Q: What chemical problem does this site on the Pseudomonas tail fiber assembly protein pose?

A: It is a mostly helical surface where hydrocarbon side chains lie among charges and hydroxyls. A binder has to cover the greasy parts while giving buried polar groups suitable partners.

Q: The target sequence is: MSYAVCNDRYYQRAVSSKEDVAEGEYFSELPVEIISAPLTNDQILAAAIDKADQLLSLAAIRIAPLQDAVDLKKPDADTSLLNNWKQYRIDVSRVTTQSGFPSEIIWPVEPS

The starting nanobody is: EVQLVESGGGLVQAGGSLRLSCVASGITYRLPNMAWYRQPPGNERDWVATIYLGGTEYADSVKGRFTVSRDNAKNTLYLQMNSLEPEDTATYYCWDRVRDIWGQGTLVTVSS

Folding the sequences together gives this model.
């Protein structure tokens, strides 16, 4: 059994002879290792949006108790950390404005 | 191929309201950064509002009167325009910032 292999090795298909090989493929008498295709532009964008949504959710979880402590005037309330998390949430929500978005994103650094 | 189509424009008296729609076709994910612009007759295109992954931003001239929103299930961007004034007369365009794609526009005429 012979094979027609895509030049980039994203797929291969069985063929009877070299004449069955299409443009952009090469002939092989043995199966070759197939590698994963690169992500499409849509897949890259979707992954960037998913990460942004995860970080926005994390920020909401962190902000809620910090805001409660400030609102209730607790002795351990940390207004500076609250404001840093709020700024982080804004920065994540606006990553779409970066010139490299969605391929090269500079993600905001989580407050400590 | 992504396309944006605006609708909902028309003739309205001062003080009235309109809701514009911008339907995006050819996408498989939500609209991450969209804006409304308007072009008054004989003038340059002016920014009206932006909607980010989280949050919105408005031009000073429309704050409190216009609301931008989106329905991700329908891939539709909305602009609710209240308390319309003759100076709001313009062709309104939606813009996908990530893809740099514009709609063809919808005309809004506000009579005194």
């Amino acid at each position: 059994m012979s094979y027609a292999v895509c030049n980039d090795r994203y797929y291969q298909r069985a063929v009877s002879s070299k004449e069955d090989v299409a443009e952009g493929e090469y002939f092989s008498e043995l199966p070759v290792e197939i590698i994963s295709a690169p992500l499409t532009n849509d897949q890259i964008l979707a992954a960037a949006i998913d990460k942004a949504d995860q970080l926005l959710s994390l920020a909401a979880i962190r902000i809620a108790p910090l805001q409660d402590a400030v609102d209730l005037k607790k002795p351990d309330a940390d207004t500076s950390l609250l404001n840093n998390w709020k700024q982080y949430r804004i920065d994540v929500s606006r990553v779409t404005t970066q010139s490299g978005f969605p391929s090269e994103i500079i993600w905001p650094v989580e407050p400590s | 191929e992504v396309q944006l189509v605006e609708s909902g424009g028309g003739l309205v008296q001062a003080g009235g309201s309109l809701r514009l729609s911008c339907v995006a076709s050819g996408i498989t994910y939500r609209l991450p950064n969209m804006a409304w612009y308007r072009q008054p007759p004989g003038n340059e295109r002016d920014w009206v509002a932006t909607i980010y992954l989280g949050g919105t931003e408005y031009a000073d001239s429309v704050k409190g009167r216009f609301t931008v929103s989106r329905d991700n299930a329908k891939n539709t961007l909305y602009l609710q325009m209240n308390s319309l004034e003759p100076e709001d007369t313009a062709t309104y365009y939606c813009w996908d910032r990530v893809r740099d794609i514009w709609g063809q526009g919808t005309l809004v005429t506000v009579s005194s």

How do they meet?

A: All structures and outcomes here are computed, not measured. With each chain numbered sequentially, the nanobody's CDR1 lies against target Leu45, Ile49, Asp53 and Thr96. CDR2 meets target Ser93, Arg94, Thr96 and Thr97, while CDR3 reaches target Leu45, Thr97 and Phe101. Each candidate makes changes to the best nanobody so far, called the reference, and is compared with it.

Q: What is the verdict on Tyr29 to Gly in CDR1?

A: Neutral; predicted binding is about flat, so the reference stays. The tyrosine rests on target Leu45 and Ile49, whereas glycine makes no lasting contact. The ring apparently contributes little overall in this setting.

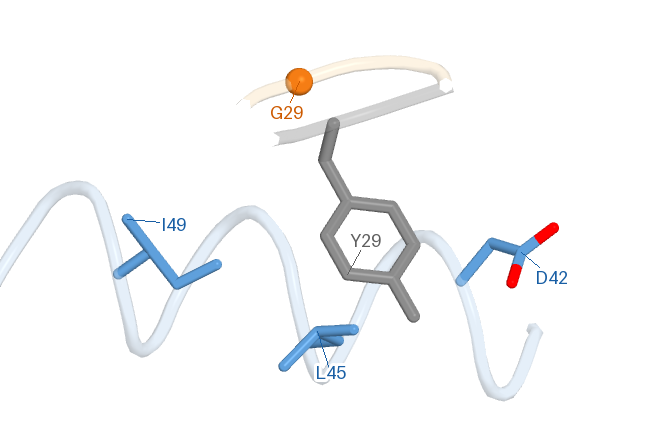
Tyr29 to Gly beside target Asp42, Leu45 and Ile49, with the old side chain gray, the new orange and target residues blue. Each close-up shows one of several predicted models, with close polar atoms joined by dashes; some don't hold up in repeat predictions, and the text doesn't count them.

Q: Should Tyr52 to Glu in CDR2, with Arg99 to Phe in CDR3, go into affinity maturation?

A: No; the pair seems to undermine predicted binding severely. Tyr52 lies against target Arg94 and Thr97, and Arg99 only grazes target Leu45. The candidate has no reliable docked arrangement, and either change could be responsible.

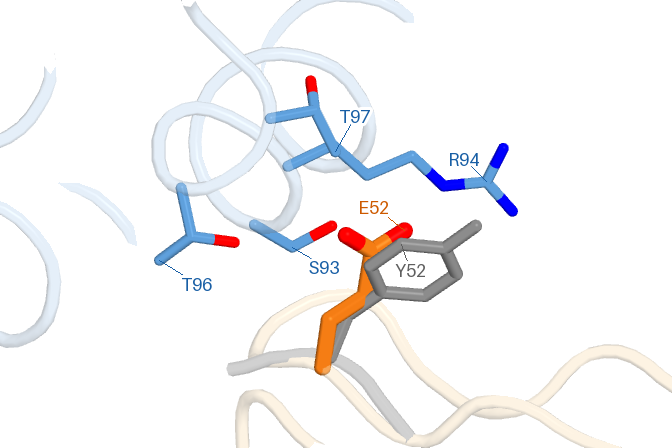
Tyr52 to Glu, overlaid on the reference pose near target Arg94 and Thr97.

Q: How does Pro32 to Asn in CDR1 affect the thermodynamic favourability of binding?

A: It is predicted to fall sharply. Proline sits against target Ile49, but with asparagine the nanobody cannot be placed with confidence. Proline may both stiffen the loop and suit that nonpolar neighbour better than an amide does.

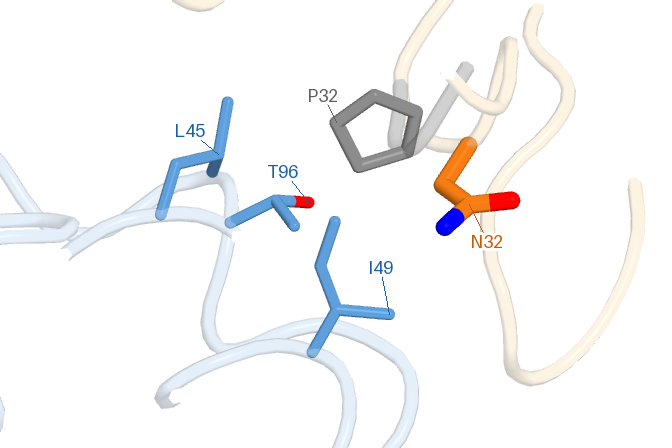
Pro32 to Asn, overlaid on the reference pose near target Ile49.

Q: How would you judge Leu53 to Tyr with Gly54 to Tyr, both in CDR2?

A: Very unfavourable; predicted binding drops far. Both original residues hydrogen-bond through their backbones to target Ser93, and Leu53 also presses against target Ser93 and Thr96. No dependable complex emerges with the two rings, and this candidate cannot separate their effects.

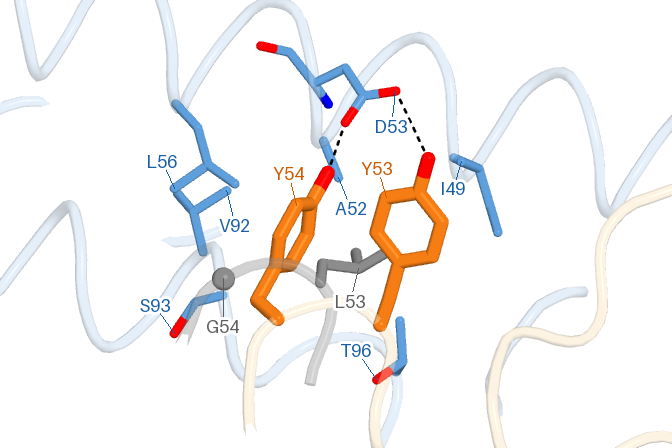
Leu53 to Tyr and Gly54 to Tyr near target Leu56, Ser93 and Thr96.

Q: Is Asn33 to Lys in CDR1, with Gly54 to Arg, worth taking forward?

A: No; expected binding is much weaker. Asn33 touches and hydrogen-bonds to target Thr96, while Gly54 bonds to target Ser93. The candidate's placement is uncertain. Two added positive charges may sit badly near target Arg89 and Arg94.

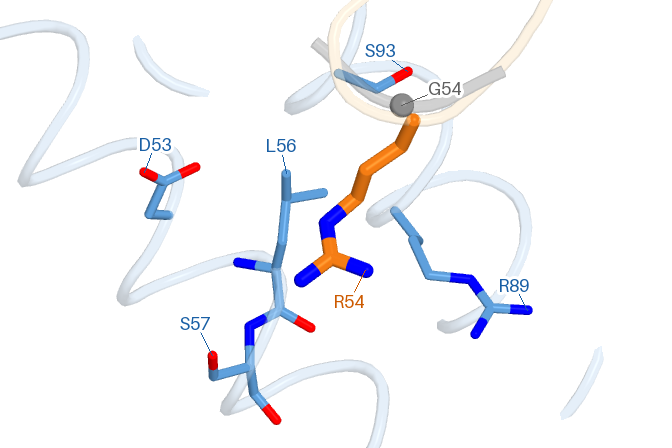
Gly54 to Arg, overlaid on the reference pose near target Arg89 and Ser93.

Q: What do Tyr29 to Arg and Arg30 to Gln do to the energetics of binding?

A: They become far less favourable in the prediction, with no trustworthy pose. In the reference, both residues touch target Ile49, and Arg30 forms a salt bridge with target Asp53. Neutral glutamine cannot supply that charge pairing, although the new Arg29 may also hurt.

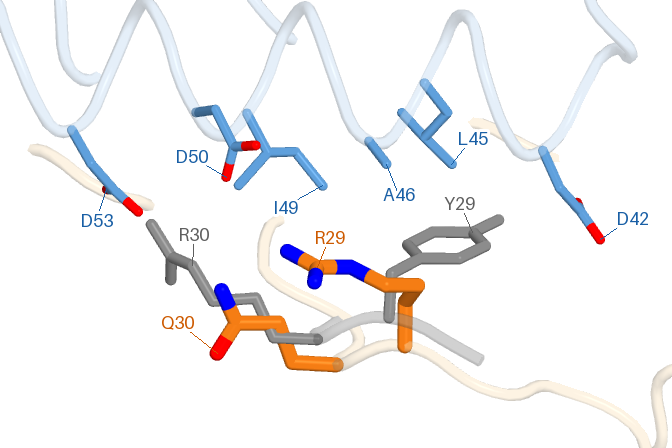
Tyr29 to Arg and Arg30 to Gln, overlaid on the reference pose near target Ile49 and Asp53.

Q: What verdict does Arg30 to Val get?

A: Strongly unfavourable; predicted binding goes down and the docking becomes unreliable. Arginine offers a hydrocarbon stem to target Ile49 and a charged tip to target Asp53. Short, uncharged valine could imitate only the stem.

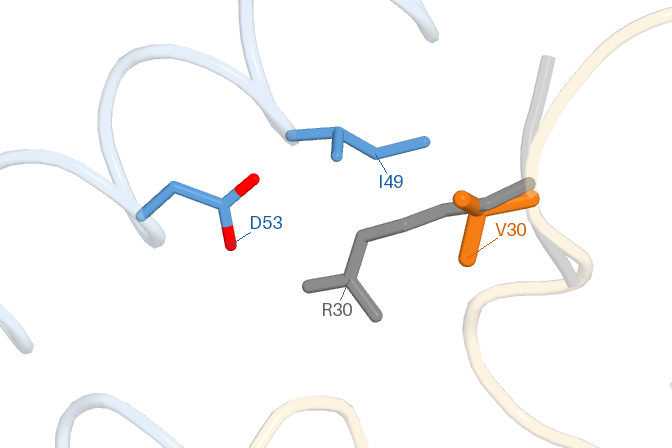
Arg30 to Val beside target Ile49 and Asp53.

Q: Should Arg30 to Lys, with Arg97 to Lys in CDR3, be carried forward?

A: No; the pair seems to weaken modelled binding, though less drastically. Lys30 keeps both the contact with target Ile49 and the salt bridge to target Asp53. Lys97 loses arginine's hold on target Thr97. That loss may explain the decline, but neither change is isolated.

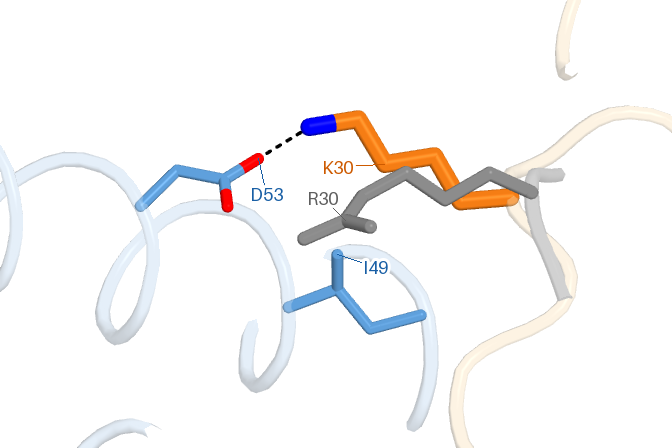
Arg30 to Lys beside target Ile49 and Asp53.

Q: How favourable is binding with Pro32 to Asn and Tyr52 to Glu together?

A: Far less so, by prediction. The changes remove the rings that touch target Ile49 and Arg94, and no credible pose remains. Asn32 is already damaging alone, so this says little about Glu52.

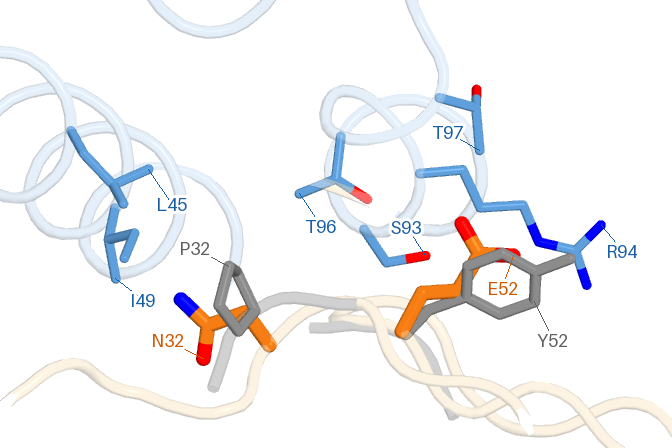
Pro32 to Asn and Tyr52 to Glu, overlaid on the reference pose near target Ile49 and Arg94.

Q: How do you rate Tyr52 to Leu?

A: Very unfavourable; computed binding plunges. Tyrosine's contacts with target Arg94 and Thr97 give way to an unsettled complex. Hydrophobicity alone seems insufficient here, perhaps because a flat ring fits against arginine better than a branched chain.

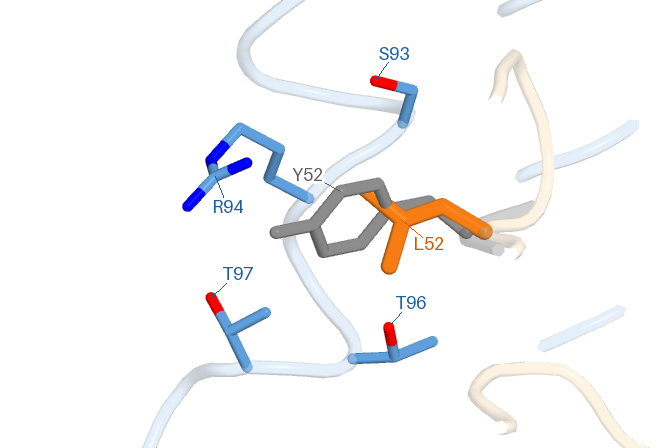
Tyr52 to Leu near target Arg94 and Thr97.

Q: Does Gly54 to Tyr on its own belong in affinity maturation?

A: Yes; it seems to boost predicted binding, and this candidate becomes the reference. Tyr54 keeps the backbone hydrogen bond to target Ser93, lies against target Leu56 and Arg89, and hydrogen-bonds to that arginine. It covers surface that glycine cannot reach.

Nearby, nanobody Pro32 gains contact with target Thr96, while Tyr52 leaves target Thr97. Leu53 loses its contact with target Thr96 and its backbone-to-backbone bond to target Ser93. The result also suggests that Tyr53 is the problem in the double-tyrosine candidate.

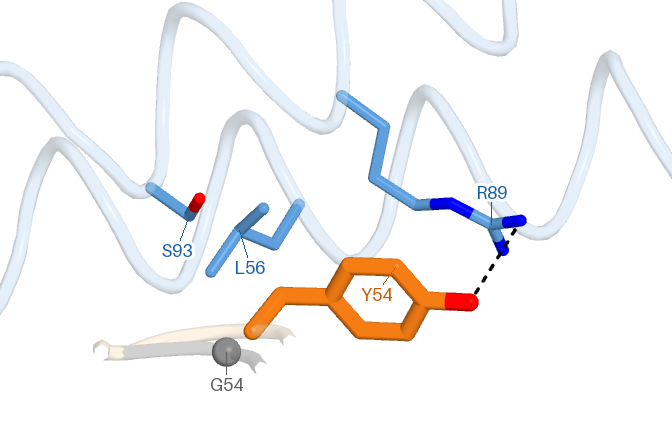
Gly54 to Tyr beside target Leu56, Arg89 and Ser93.

Q: What happens to the favourability of binding with Tyr54 to Asn?

A: It is predicted to go down. Asparagine still touches target Leu56 and bonds through its backbone to target Ser93, and Leu53 recovers its backbone-to-backbone bond. Both interactions with target Arg89 disappear, however, so tyrosine's reach probably matters.

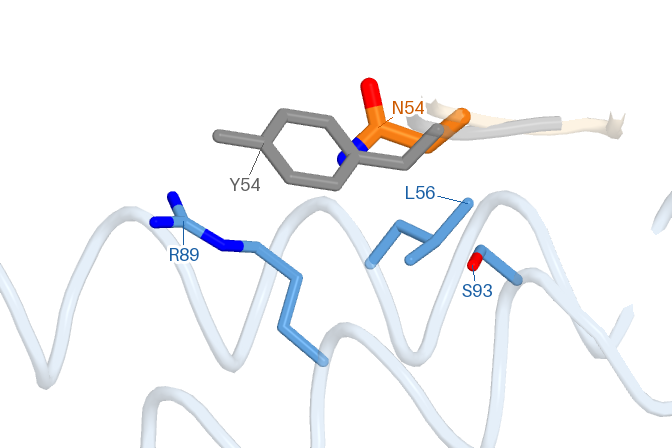
Tyr54 to Asn beside target Leu56, Arg89 and Ser93.

Q: What is your verdict on Tyr52 to Ser with Arg97 to Asn?

A: Strongly unfavourable; expected binding falls, with no convincing docked structure. The original side chains lean on target Arg94 and Thr97 respectively. Shortening both probably strips away packing, in shares that cannot be told apart.

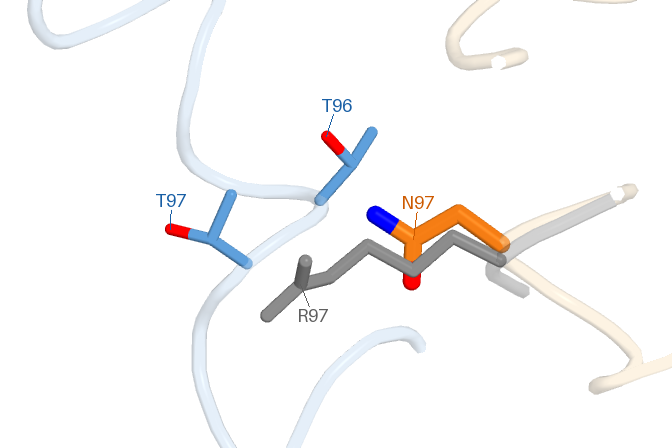
Arg97 to Asn, overlaid on the reference pose near target Thr96 and Thr97.

Q: Should Tyr52 to Arg with Tyr54 to Asn advance?

A: No; they seem to damage predicted binding badly, leaving the pose in doubt. The rings facing target Arg94 and Arg89 are both gone. Asn54 alone costs less, so Arg52 likely adds harm, perhaps by repelling target Arg94.

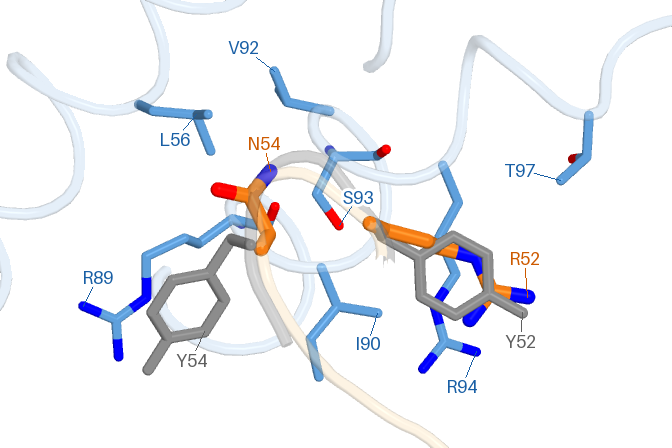
Tyr52 to Arg and Tyr54 to Asn, overlaid on the reference pose near target Arg89 and Arg94.

Q: With Tyr54 in place, how does Tyr29 to Gly affect the thermodynamics?

A: Predicted binding becomes more favourable, making this the reference. Tyr29 here touches target Asp42, Leu45 and Ile49, and glycine holds none of them. Neighbouring Arg30, though, regains contact with target Ile49. Removing the ring may let the loop settle, and the earlier neutral result shows how a change can depend on its background.

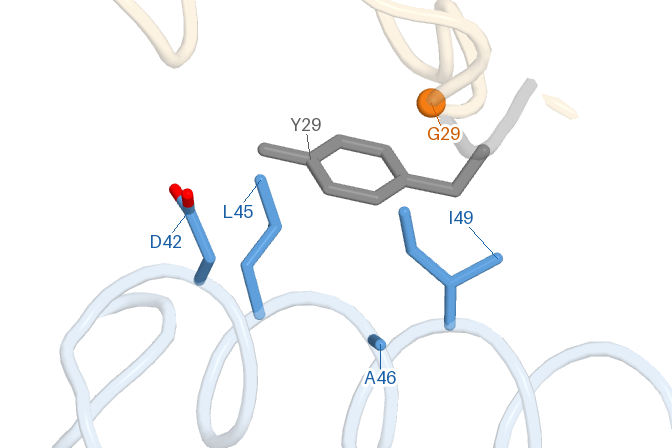
Tyr29 to Gly beside target Asp42, Leu45 and Ile49.

Q: How would you judge Arg30 to Leu?

A: Very unfavourable; modelled binding drops steeply. Leucine preserves the contact with target Ile49 but loses the salt bridge to target Asp53, which points to the charge pair as arginine's key contribution.

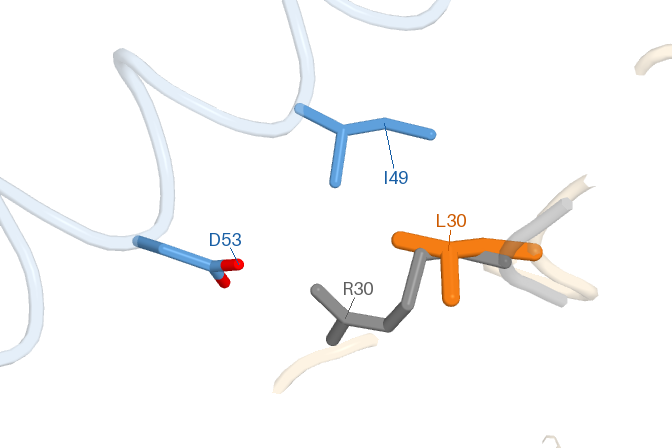
Arg30 to Leu beside target Ile49 and Asp53.

Q: Is Arg30 to Val worth including in this reference?

A: No; again it seems to erode predicted binding severely, and the nanobody has no assured placement. Gly29 and Tyr54 apparently cannot compensate for leaving target Asp53 without its partner.

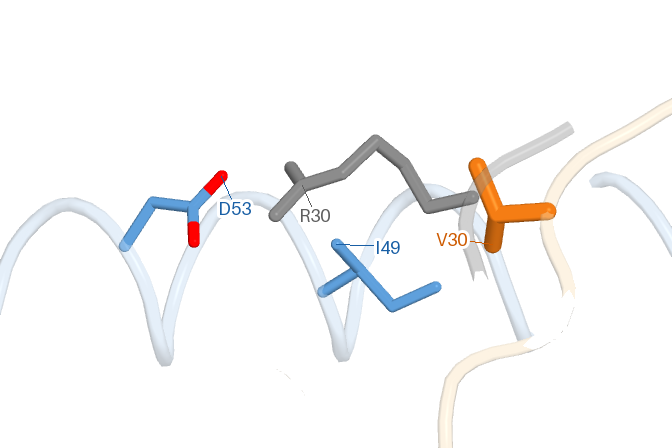
Arg30 to Val near target Ile49 and Asp53.

Q: How does the favourability of binding respond to Tyr52 to His?

A: It goes far down in the prediction. Tyrosine rests on target Arg94, while histidine yields no secure pose. Although aromatic, its smaller, more polar ring may cover the arginine poorly.

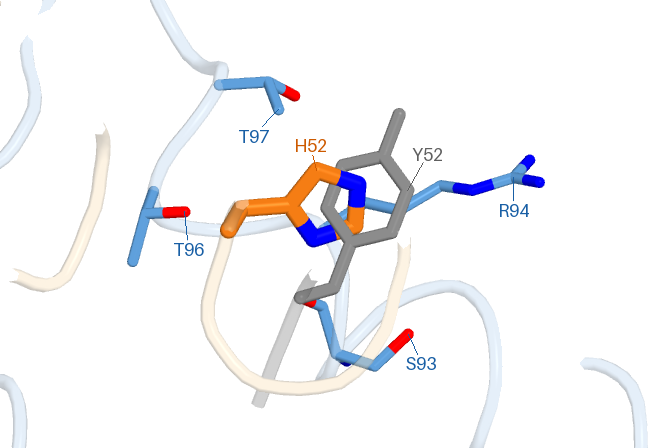
Tyr52 to His near target Arg94.

Q: What verdict would you give Asn33 to Asp with Tyr52 to Phe?

A: Favourable; predicted binding goes up, and the candidate becomes the reference. Asp33 still touches and hydrogen-bonds to target Thr96, and Phe52 still lies on target Arg94, so the tyrosine hydroxyl appears dispensable.

Elsewhere, Leu53 regains target Thr96, the Tyr54 backbone bonds to target Arg94, and Arg97 bonds to the backbone of target Thr96. Pro32 loses target Ile49 and Thr96, and nanobody Glu57 loses target Arg94. The gain may come from this reseating, but neither change can be credited alone.

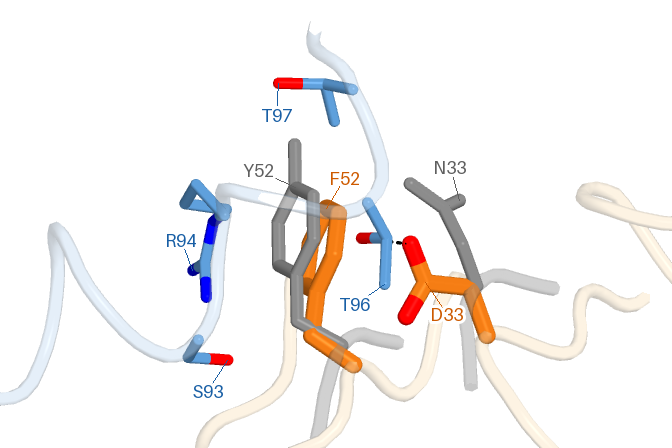
Asn33 to Asp and Tyr52 to Phe near target Arg94 and Thr96.

Q: Which design is best overall?

A: The one carrying Gly29, Asp33, Phe52 and Tyr54. It has a confidently modelled interface and far better predicted binding than the start.

Its sequence is: EVQLVESGGGLVQAGGSLRLSCVASGITGRLPDMAWYRQPPGNERDWVATIFLYGTEYADSVKGRFTVSRDNAKNTLYLQMNSLEPEDTATYYCWDRVRDIWGQGTLVTVSS

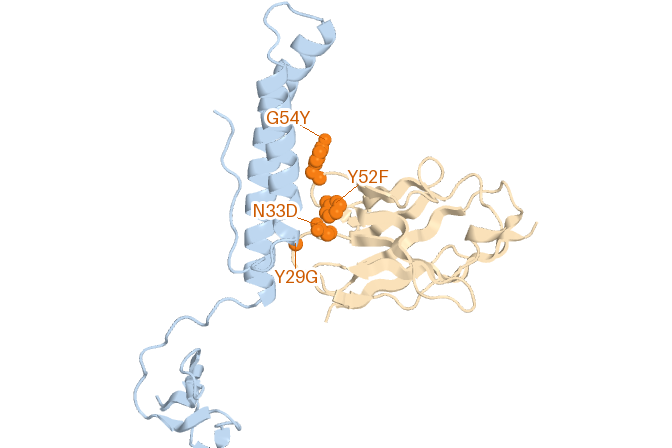
The whole final complex, target pale blue and nanobody pale orange, with side chains that differ from the start as orange spheres.

Q: What does this target want from a binder?

A: The predictions favour a long, positive side chain at nanobody position 30, with arginine pairing with target Asp53. They favour a six-membered aromatic ring at 52 against target Arg94, and tyrosine at 54 spanning target Leu56 and Arg89. Once Tyr54 is present, glycine is preferred to tyrosine at 29.

In the best model, Asp33 and Arg97 hydrogen-bond to target Thr96, Leu53 sits on target Ser93 and Thr96, and Val98 covers target Leu45 and Phe101. Nanobody Thr28 and Arg99 both engage target Asp42.

The predictions argue against uncharged residues at 30, asparagine at 32 or 54, and leucine or histidine at 52. Tyrosine at 53, charged or small residues at 52, added positive charge at 33 and 54, and replacing Arg97 also look risky, though that evidence comes only from paired changes.